# Substitutions in a nanobody modelled against an aldolase

The target is 2,4-dihydroxyhept-2-ene-1,7-dioic acid aldolase from Alphaproteobacteria.

Target sequence: MTLTAHVPTGHASRYLQQLCKHWGHKFETDFDAQQGRIALPMGAVRMTAAPEALTVTIEPKGDADVEQFKQVVVAHLDRFAFREGPLTFDWQ

Starting nanobody, numbered sequentially along the chain: EVQLVESGGRLVRTGGSLRLSCAASGFTSSLLGMGWFRQAPGKEREVVAAIYTLDDDTWHADFVKGRFTISRDNAKNTVYLQMNSLKPEDTAVYYCAATKKASADFRGPFDYWGQGTQVTVSS

Predicted structure:
């Protein structure tokens, strides 16, 4: 099962790289300026950066708490976005 | 469900150091954050420091930066507060708290609370 959020921002590549660098100290990651993947204990996070938006996809493992997983991703990205204010995540 | 037990509070002199411990028990695997709060007599409870249990990312209030350090021992479900360069203004009951909720600023809301441990700093 996967869930995807479209996140409007002009700083998608910056946030993608910041998140991957942040979690790369503890978790397996692979990224460049346009795409990123992070293996968290609760599941995979994948991101694609475009000039006007960040696309975030999560793939929860087993019986992971999906709402908690969303909250973890949102909270970390919002921390990086402190200058533009909270980001909008439209999960599907 | 989740139970938190603080220890280590005592009387110390100004400039001294103290390490508080908080042991968590019960269903702790879904906790996302743990933290330390304090409350002096006649004052509102205030957040001192917090730690994210997923990645050990930390936050410290400005009034304790450089002096207090939060840390965690995942193997024992224990969070610590190392307090250095203590001042009389640090005198308070210190509470351990935990949450299952994510927050960008690590400051709450917290769902579970310990009973508190008294720290007194003499001049």
């Amino acid at each position: 099962m996967t869930l995807t959020a479209h996140v409007p921002t002009g700083h998608a590549s910056r946030y993608l790289q910041q998140l991957c660098k942040h979690w790369g100290h503890k978790f397996e990651t692979d990224f460049d300026a346009q795409q990123g993947r992070i293996a968290l204990p609760m599941g995979a996070v994948r991101m694609t950066a475009a000039p006007e938006a960040l696309t975030v996809t999560i793939e929860p493992k087993g019986d992971a708490d999906v709402e908690q997983f969303k909250q973890v991703v949102v909270a970390h990205l919002d921390r990086f976005a402190f200058r533009e204010g909270p980001l909008t995540f439209d999960w599907q | 469900e989740v139970q938190l037990v603080e220890s280590g509070g005592r009387l110390v002199r100004t400039g001294g150091s103290l390490r508080l411990s908080c042991a968590a028990s019960g269903f702790t695997s879904s906790l996302l954050g743990m933290g330390w709060f304090r409350q002096a007599p006649g004052k509102e409870r205030e957040v001192v420091a917090a730690i994210y249990t997923l990645d050990d990312d930390t936050w410290h209030a400005d009034f304790v930066k450089g002096r207090f350090t939060i840390s965690r021992d995942n193997a024992k479900n224990t969070v610590y507060l190392q307090m250095n360069s203590l001042k009389p203004e640090d005198t308070a009951v210190y509470y351990c708290a935990a949450t299952k909720k994510a927050s960008a600023d690590f400051r709450g809301p917290f769902d579970y609370w310990g009973q508190g441990t008294q720290v007194t700093v003499s001049s």

Every structure here is computed, and every verdict on binding is a prediction drawn from a modelled interface rather than a measurement.

## Round 1: A to L at position 102

Problem: Give a verdict on A to L at position 102, in CDR3: is predicted binding tighter, looser or the same?

Solution: About the same, so the starting design stays. Both residues make a backbone hydrogen bond to target Q71, but side-chain packing moves from Q71 to V72 and A75 on the same helix. Binder Y52, T58 and A104 also gain contacts with target R79, without a clear net benefit.

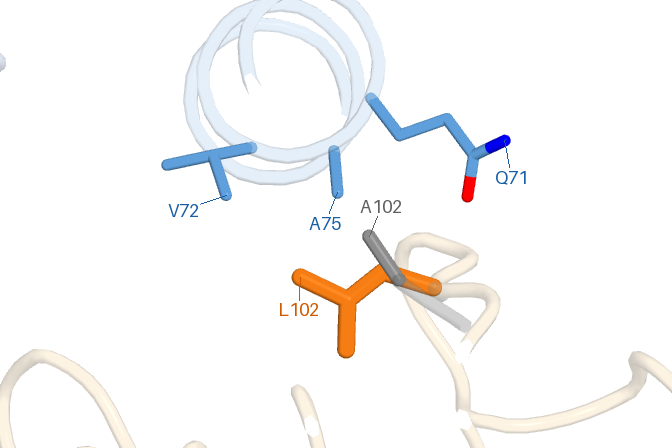
A to L at position 102, with the old side chain gray, the new one orange, and target Q71, V72 and A75 blue. In every panel, a dashed line is a polar contact in that particular model; the text follows the consensus of the predictions, so the two can differ.

## Round 2: D to K at position 55

Problem: True or false: D to K at position 55, in CDR2, would cost the binder some predicted binding.

Solution: True, and the predicted loss is large. Binder D55 hydrogen-bonds to target H22, W23 and H76 and rests against W23, whereas the lysine variant cannot be placed reliably. A long, positive side chain probably cannot replace a compact hydrogen-bond acceptor among these rings.

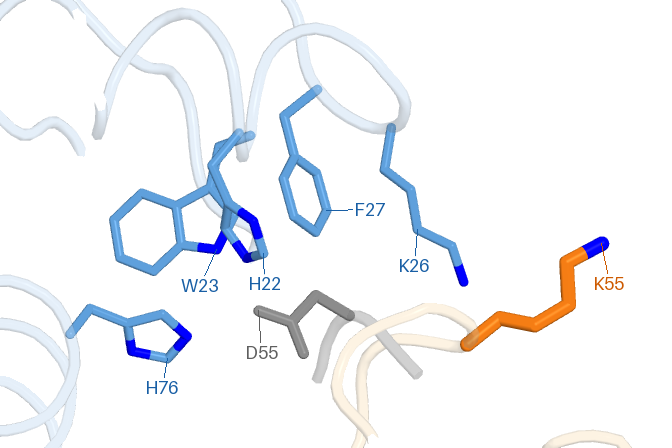
D to K at position 55, overlaid on the earlier design's pose, near target H22, W23 and H76.

## Round 3: L to N at position 32, D to Y at position 55, K to H at position 101

Problem: Is predicted binding enhanced by these three substitutions together?

Solution: No, it is predicted to be greatly diminished, and no dependable pose emerges. Beforehand, binder L32 in CDR1 lies against target Q68 and V72, binder D55 makes its hydrogen bonds, and binder K101 in CDR3 grazes target Q71. Losing the aspartate could be enough, given round 2, but the effects cannot be separated.

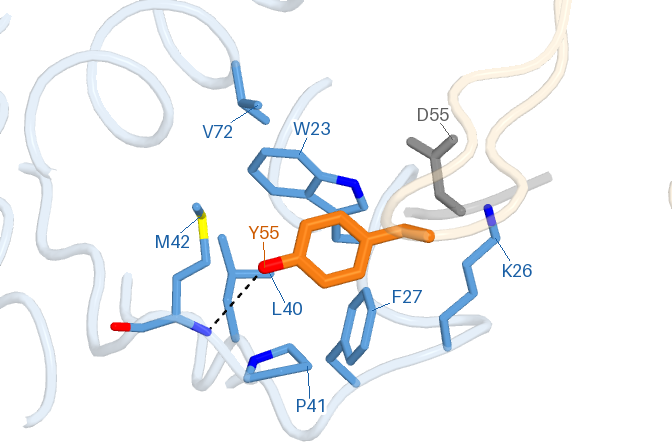
D to Y at position 55, with nearby target residues including W23, K26 and F27.

## Round 4: L to V at position 54

Problem: Does L to V at position 54, in CDR2, make modelled binding tighter, looser or the same?

Solution: Looser, by prediction. Binder L54 nestles into a hydrophobic patch formed by target W23 and the loop residues F27, P41 and M42. The variant's placement is uncertain, but the shorter valine plausibly fails to span that patch.

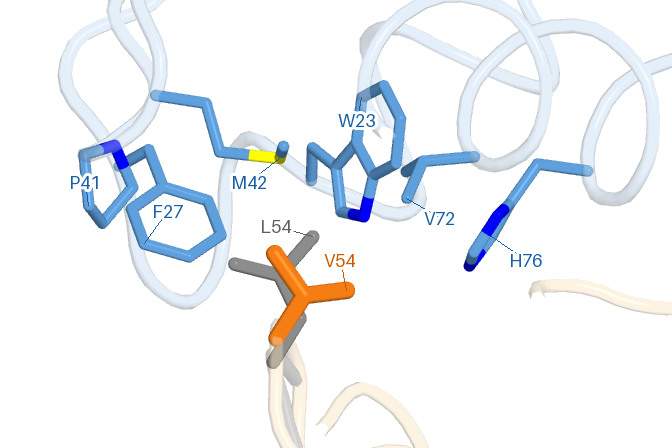
L to V at position 54, facing target W23, F27, P41 and M42.

## Round 5: A to V at position 102

Problem: True or false: A to V at position 102 is expected to weaken binding.

Solution: True; predicted binding falls sharply. Alanine contacts target Q71 through packing and a backbone hydrogen bond, while valine yields no trustworthy pose. Since the larger leucine is tolerated, size alone is an unlikely cause. Valine branches right beside the backbone, which may crowd the helix or distort the binder's loop.

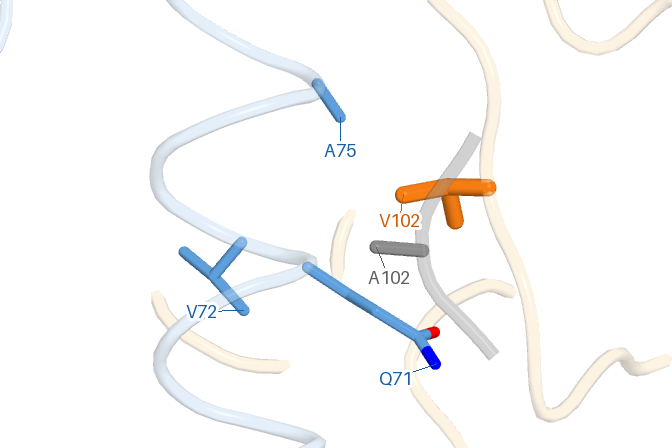
A to V at position 102, beside target Q71, V72 and A75.

## Round 6: L to I at position 31, L to I at position 54, A to P at position 104

Problem: Does this combination enhance computed binding?

Solution: No, the prediction is essentially unaltered, and the combination is set aside. Binder position 31 has no lasting target contact either way. Binder I54 keeps only target M42 from the hydrophobic patch, while binder P104 settles against target A75 and D78, which alanine only brushes. A loss and a gain may be cancelling.

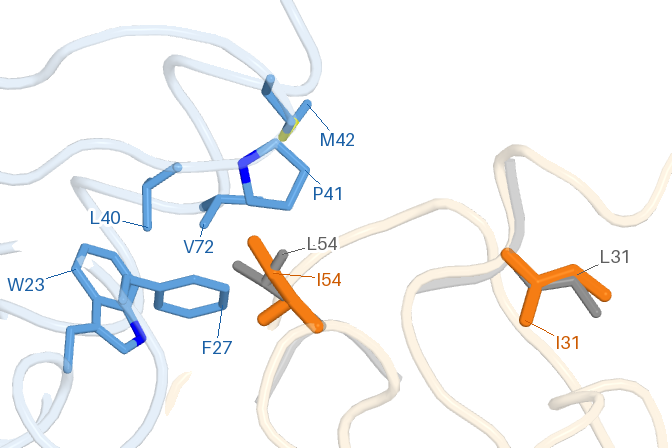
L to I at positions 54 and 31, with target residues including W23, F27, P41 and M42.

## Round 7: A to G at position 102

Problem: Tighter, looser or the same: what is predicted for A to G at position 102?

Solution: Looser binding is predicted, with no well-defined pose. Glycine removes the methyl group that meets target Q71, and its flexibility may unsettle the backbone hydrogen bond there. The starting nanobody remains the best design so far.

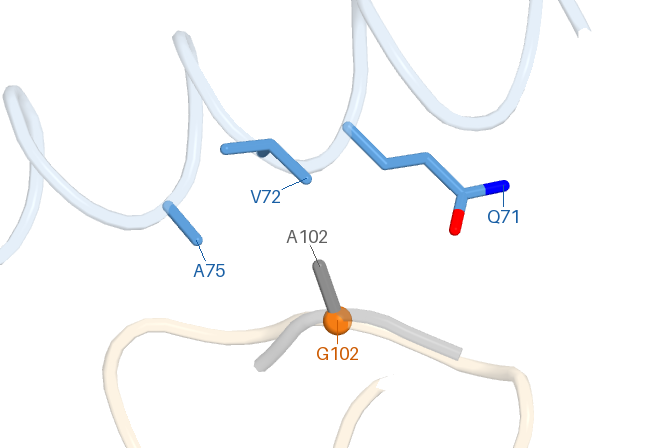
A to G at position 102, overlaid on the earlier design's pose, beside target Q71, V72 and A75.

## Round 8: Y to V at position 52

Problem: True or false: Y to V at position 52, in CDR2, would sacrifice some predicted binding.

Solution: False; it gains predicted binding and becomes the best design so far. Binder Y52 leans on target H76, which valine hardly reaches, so the contacts do not explain the gain. One possibility is that a smaller residue lets the neighbouring binder L54 and D55 seat more comfortably.

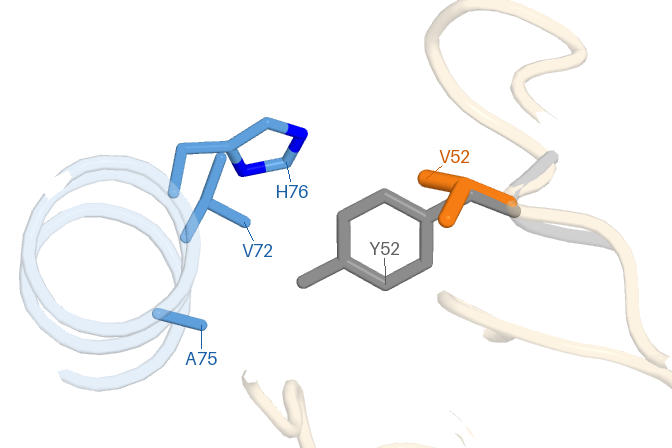
Y to V at position 52, near target V72, A75 and H76.

## Round 9: L to I at position 54

Problem: With binder V52 carried forward, is modelled binding enhanced by L to I at position 54 alone?

Solution: No, it is diminished in the model, so leucine stays. Isoleucine keeps target M42 and picks up V72, but gives up W23, F27 and P41. Both isoleucine and valine branch close to the backbone, suggesting that this patch suits leucine's more distant fork.

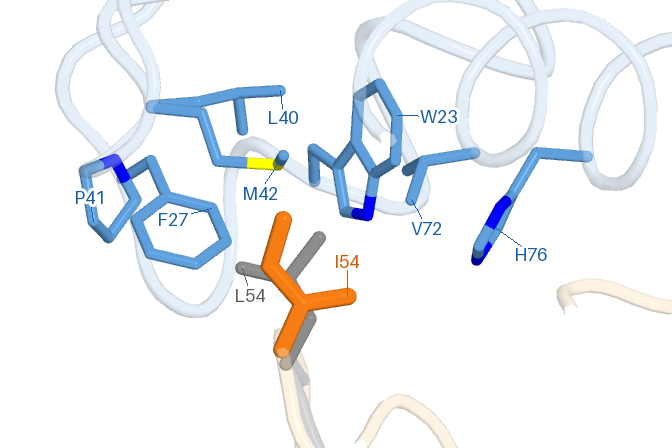
L to I at position 54, among target W23, F27, P41, M42 and V72.

## Round 10: T to S at position 99, A to L at position 102, F to M at position 106

Problem: Give a verdict on these CDR3 substitutions: tighter, looser or unchanged predicted binding?

Solution: Tighter, by prediction, and all three are carried forward. Binder position 99 has no stable target contact before or after. Binder L102 again trades packing against target Q71 for V72 and A75 while keeping its backbone hydrogen bond, and the flexible binder M106 lies against target R79 as phenylalanine does. Leucine alone is neutral in round 1, so the gain may come from its companions or from their interplay with it and binder V52.

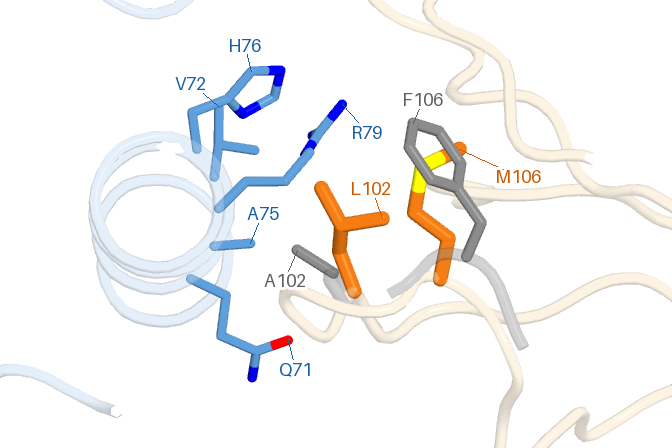
A to L at position 102 and F to M at position 106, with target Q71, V72, A75, H76 and R79.

## Round 11: D to S at position 56

Problem: True or false: D to S at position 56, in CDR2, would reduce computed binding.

Solution: True, predicted binding drops, and aspartate is kept. Binder D56 forms a salt bridge with target K26, whereas the short, neutral serine only skims that lysine. The missing charge pair is the likely cause.

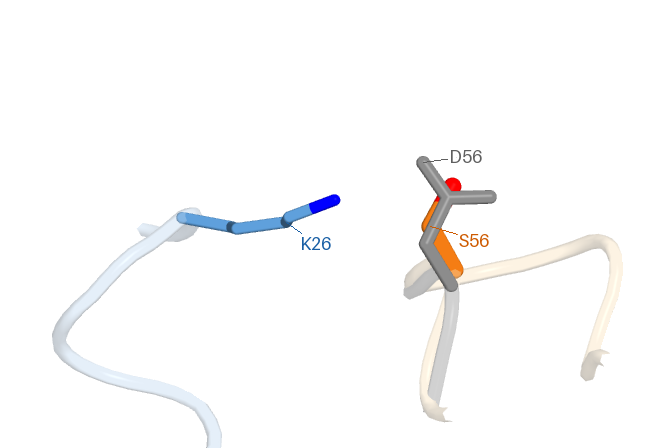
D to S at position 56, opposite target K26.

## Round 12: K to Q at position 100, L to M at position 102, S to I at position 103

Problem: Is this CDR3 variant expected to enhance binding?

Solution: No, expected binding is diminished, and the variant is dropped. The backbone hydrogen bonds to target Q68 and Q71 survive, and binder M102 spreads across target Q71, V72, A75 and H76. However, binder position 103 loses its faint contact with target A75, and binder A104 comes away from target D78. Binder D57 swaps packing against target H22 for a hydrogen bond. No single substitution can be blamed, but broader contact at one position evidently guarantees nothing.

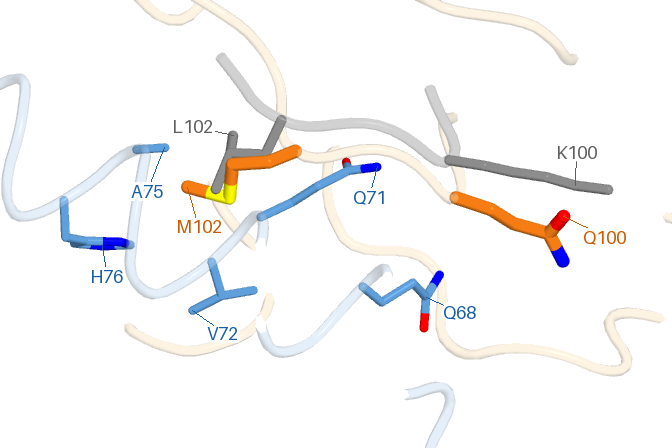
L to M at position 102 and K to Q at position 100, along target Q68, Q71, V72, A75 and H76.

## Round 13: G to S at position 33

Problem: Is predicted binding tighter, looser or the same after G to S at position 33, in CDR1?

Solution: Tighter in the model, making this the best design so far. Neither residue touches the target consistently, so direct contacts offer no explanation. Serine restricts the backbone more than glycine and may steady the loop beside binder L32.

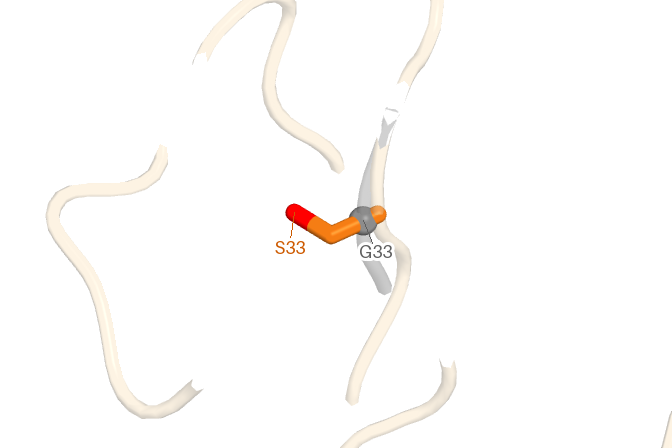
G to S at position 33, with no target residue close enough to be drawn.

## Round 14: S to N at position 103

Problem: True or false: S to N at position 103 would cost some modelled binding.

Solution: True; modelled binding weakens, so serine stays. Both residues make only glancing contact with target A75, leaving the loss unexplained. The small serine may simply suit the shape of CDR3 better.

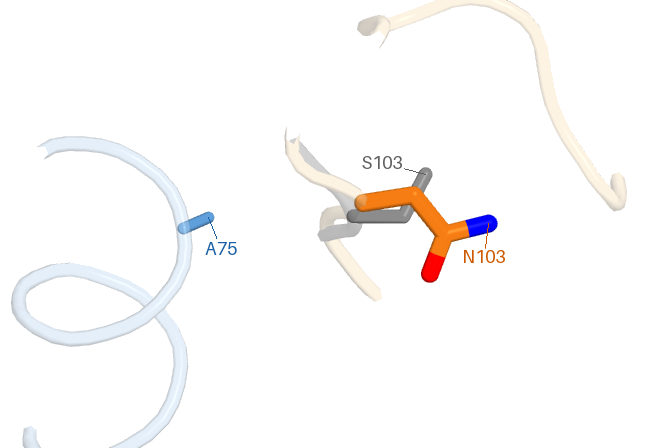
S to N at position 103, near target A75.

## Round 15: D to Q at position 55

Problem: Is predicted binding enhanced by D to Q at position 55?

Solution: No, a steep decline is predicted, and the variant has no reliable pose. Glutamine can form hydrogen bonds, but it is uncharged and longer than the aspartate that engages target H22, W23 and H76. Together with the lysine and tyrosine variants, this suggests that the site needs aspartate's short reach, its charge, or both.

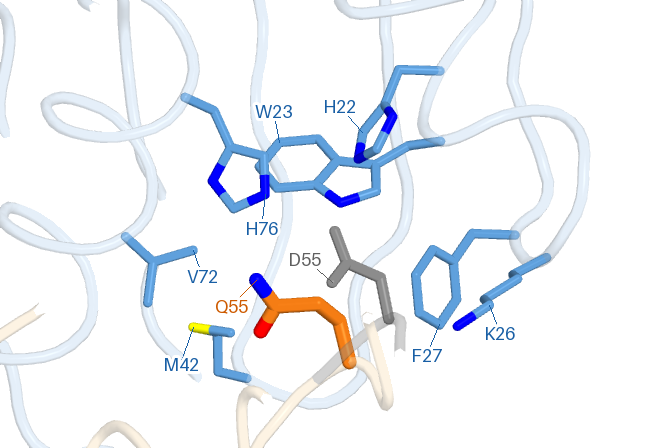
D to Q at position 55, with target residues including H22, W23 and H76.

## Round 16: L to Y at position 102

Problem: Give a verdict on L to Y at position 102: tighter, looser or the same computed binding?

Solution: Far looser, by prediction, so leucine stays. Binder L102 sits against target A75 and holds the backbone hydrogen bond to target Q71, while the tyrosine variant finds no convincing placement. Its rigid ring is probably too bulky to lie so close to the helix.

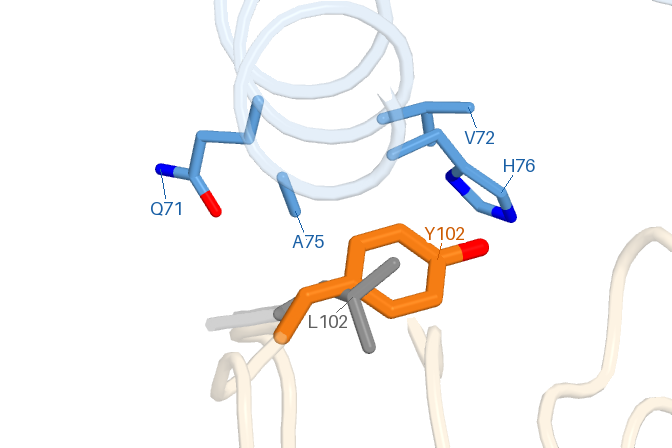
L to Y at position 102, beside target Q71, V72, A75 and H76.

## The final design and what this target wants

The best design overall comes from round 13 and is predicted to bind far better than the start, with a confidently modelled interface. It carries G to S at position 33, Y to V at position 52, T to S at position 99, A to L at position 102 and F to M at position 106.

Final sequence: EVQLVESGGRLVRTGGSLRLSCAASGFTSSLLSMGWFRQAPGKEREVVAAIVTLDDDTWHADFVKGRFTISRDNAKNTVYLQMNSLKPEDTAVYYCAASKKLSADMRGPFDYWGQGTQVTVSS

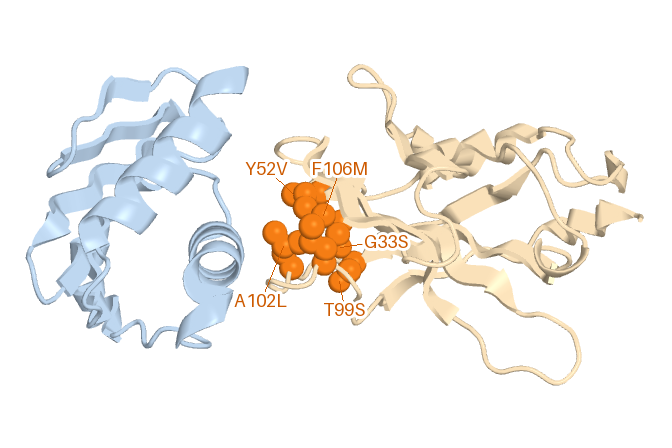
The whole final complex, with the target pale blue, the binder pale orange and side chains that differ from the start as orange spheres.

The predictions favor a CDR2 that pairs a hydrophobic anchor with acidic neighbours. Binder L54 covers target W23, F27, L40, P41 and M42, and binder D55 hydrogen-bonds to target H22, W23 and H76. Binder D56 and D57 form salt bridges with target K26 and R79, respectively.

CDR1 and CDR3 follow a target helix. The backbones of binder S30 and K100 bond to target Q68, and that of binder L102 to target Q71. Nonpolar side chains add packing: binder L32 against target Q68 and V72, binder L102 against target A75, and binder A104 against target A75 and D78. The predictions also favor binder V52 and S33, despite little or no target contact, and binder S99, L102 and M106 as a group.

They disfavor replacing binder D55 with longer neutral or positive residues, removing the charge at position 56, putting valine or isoleucine at position 54, and putting asparagine at position 103. At position 102, they favor alanine or leucine over glycine, and especially over valine or tyrosine.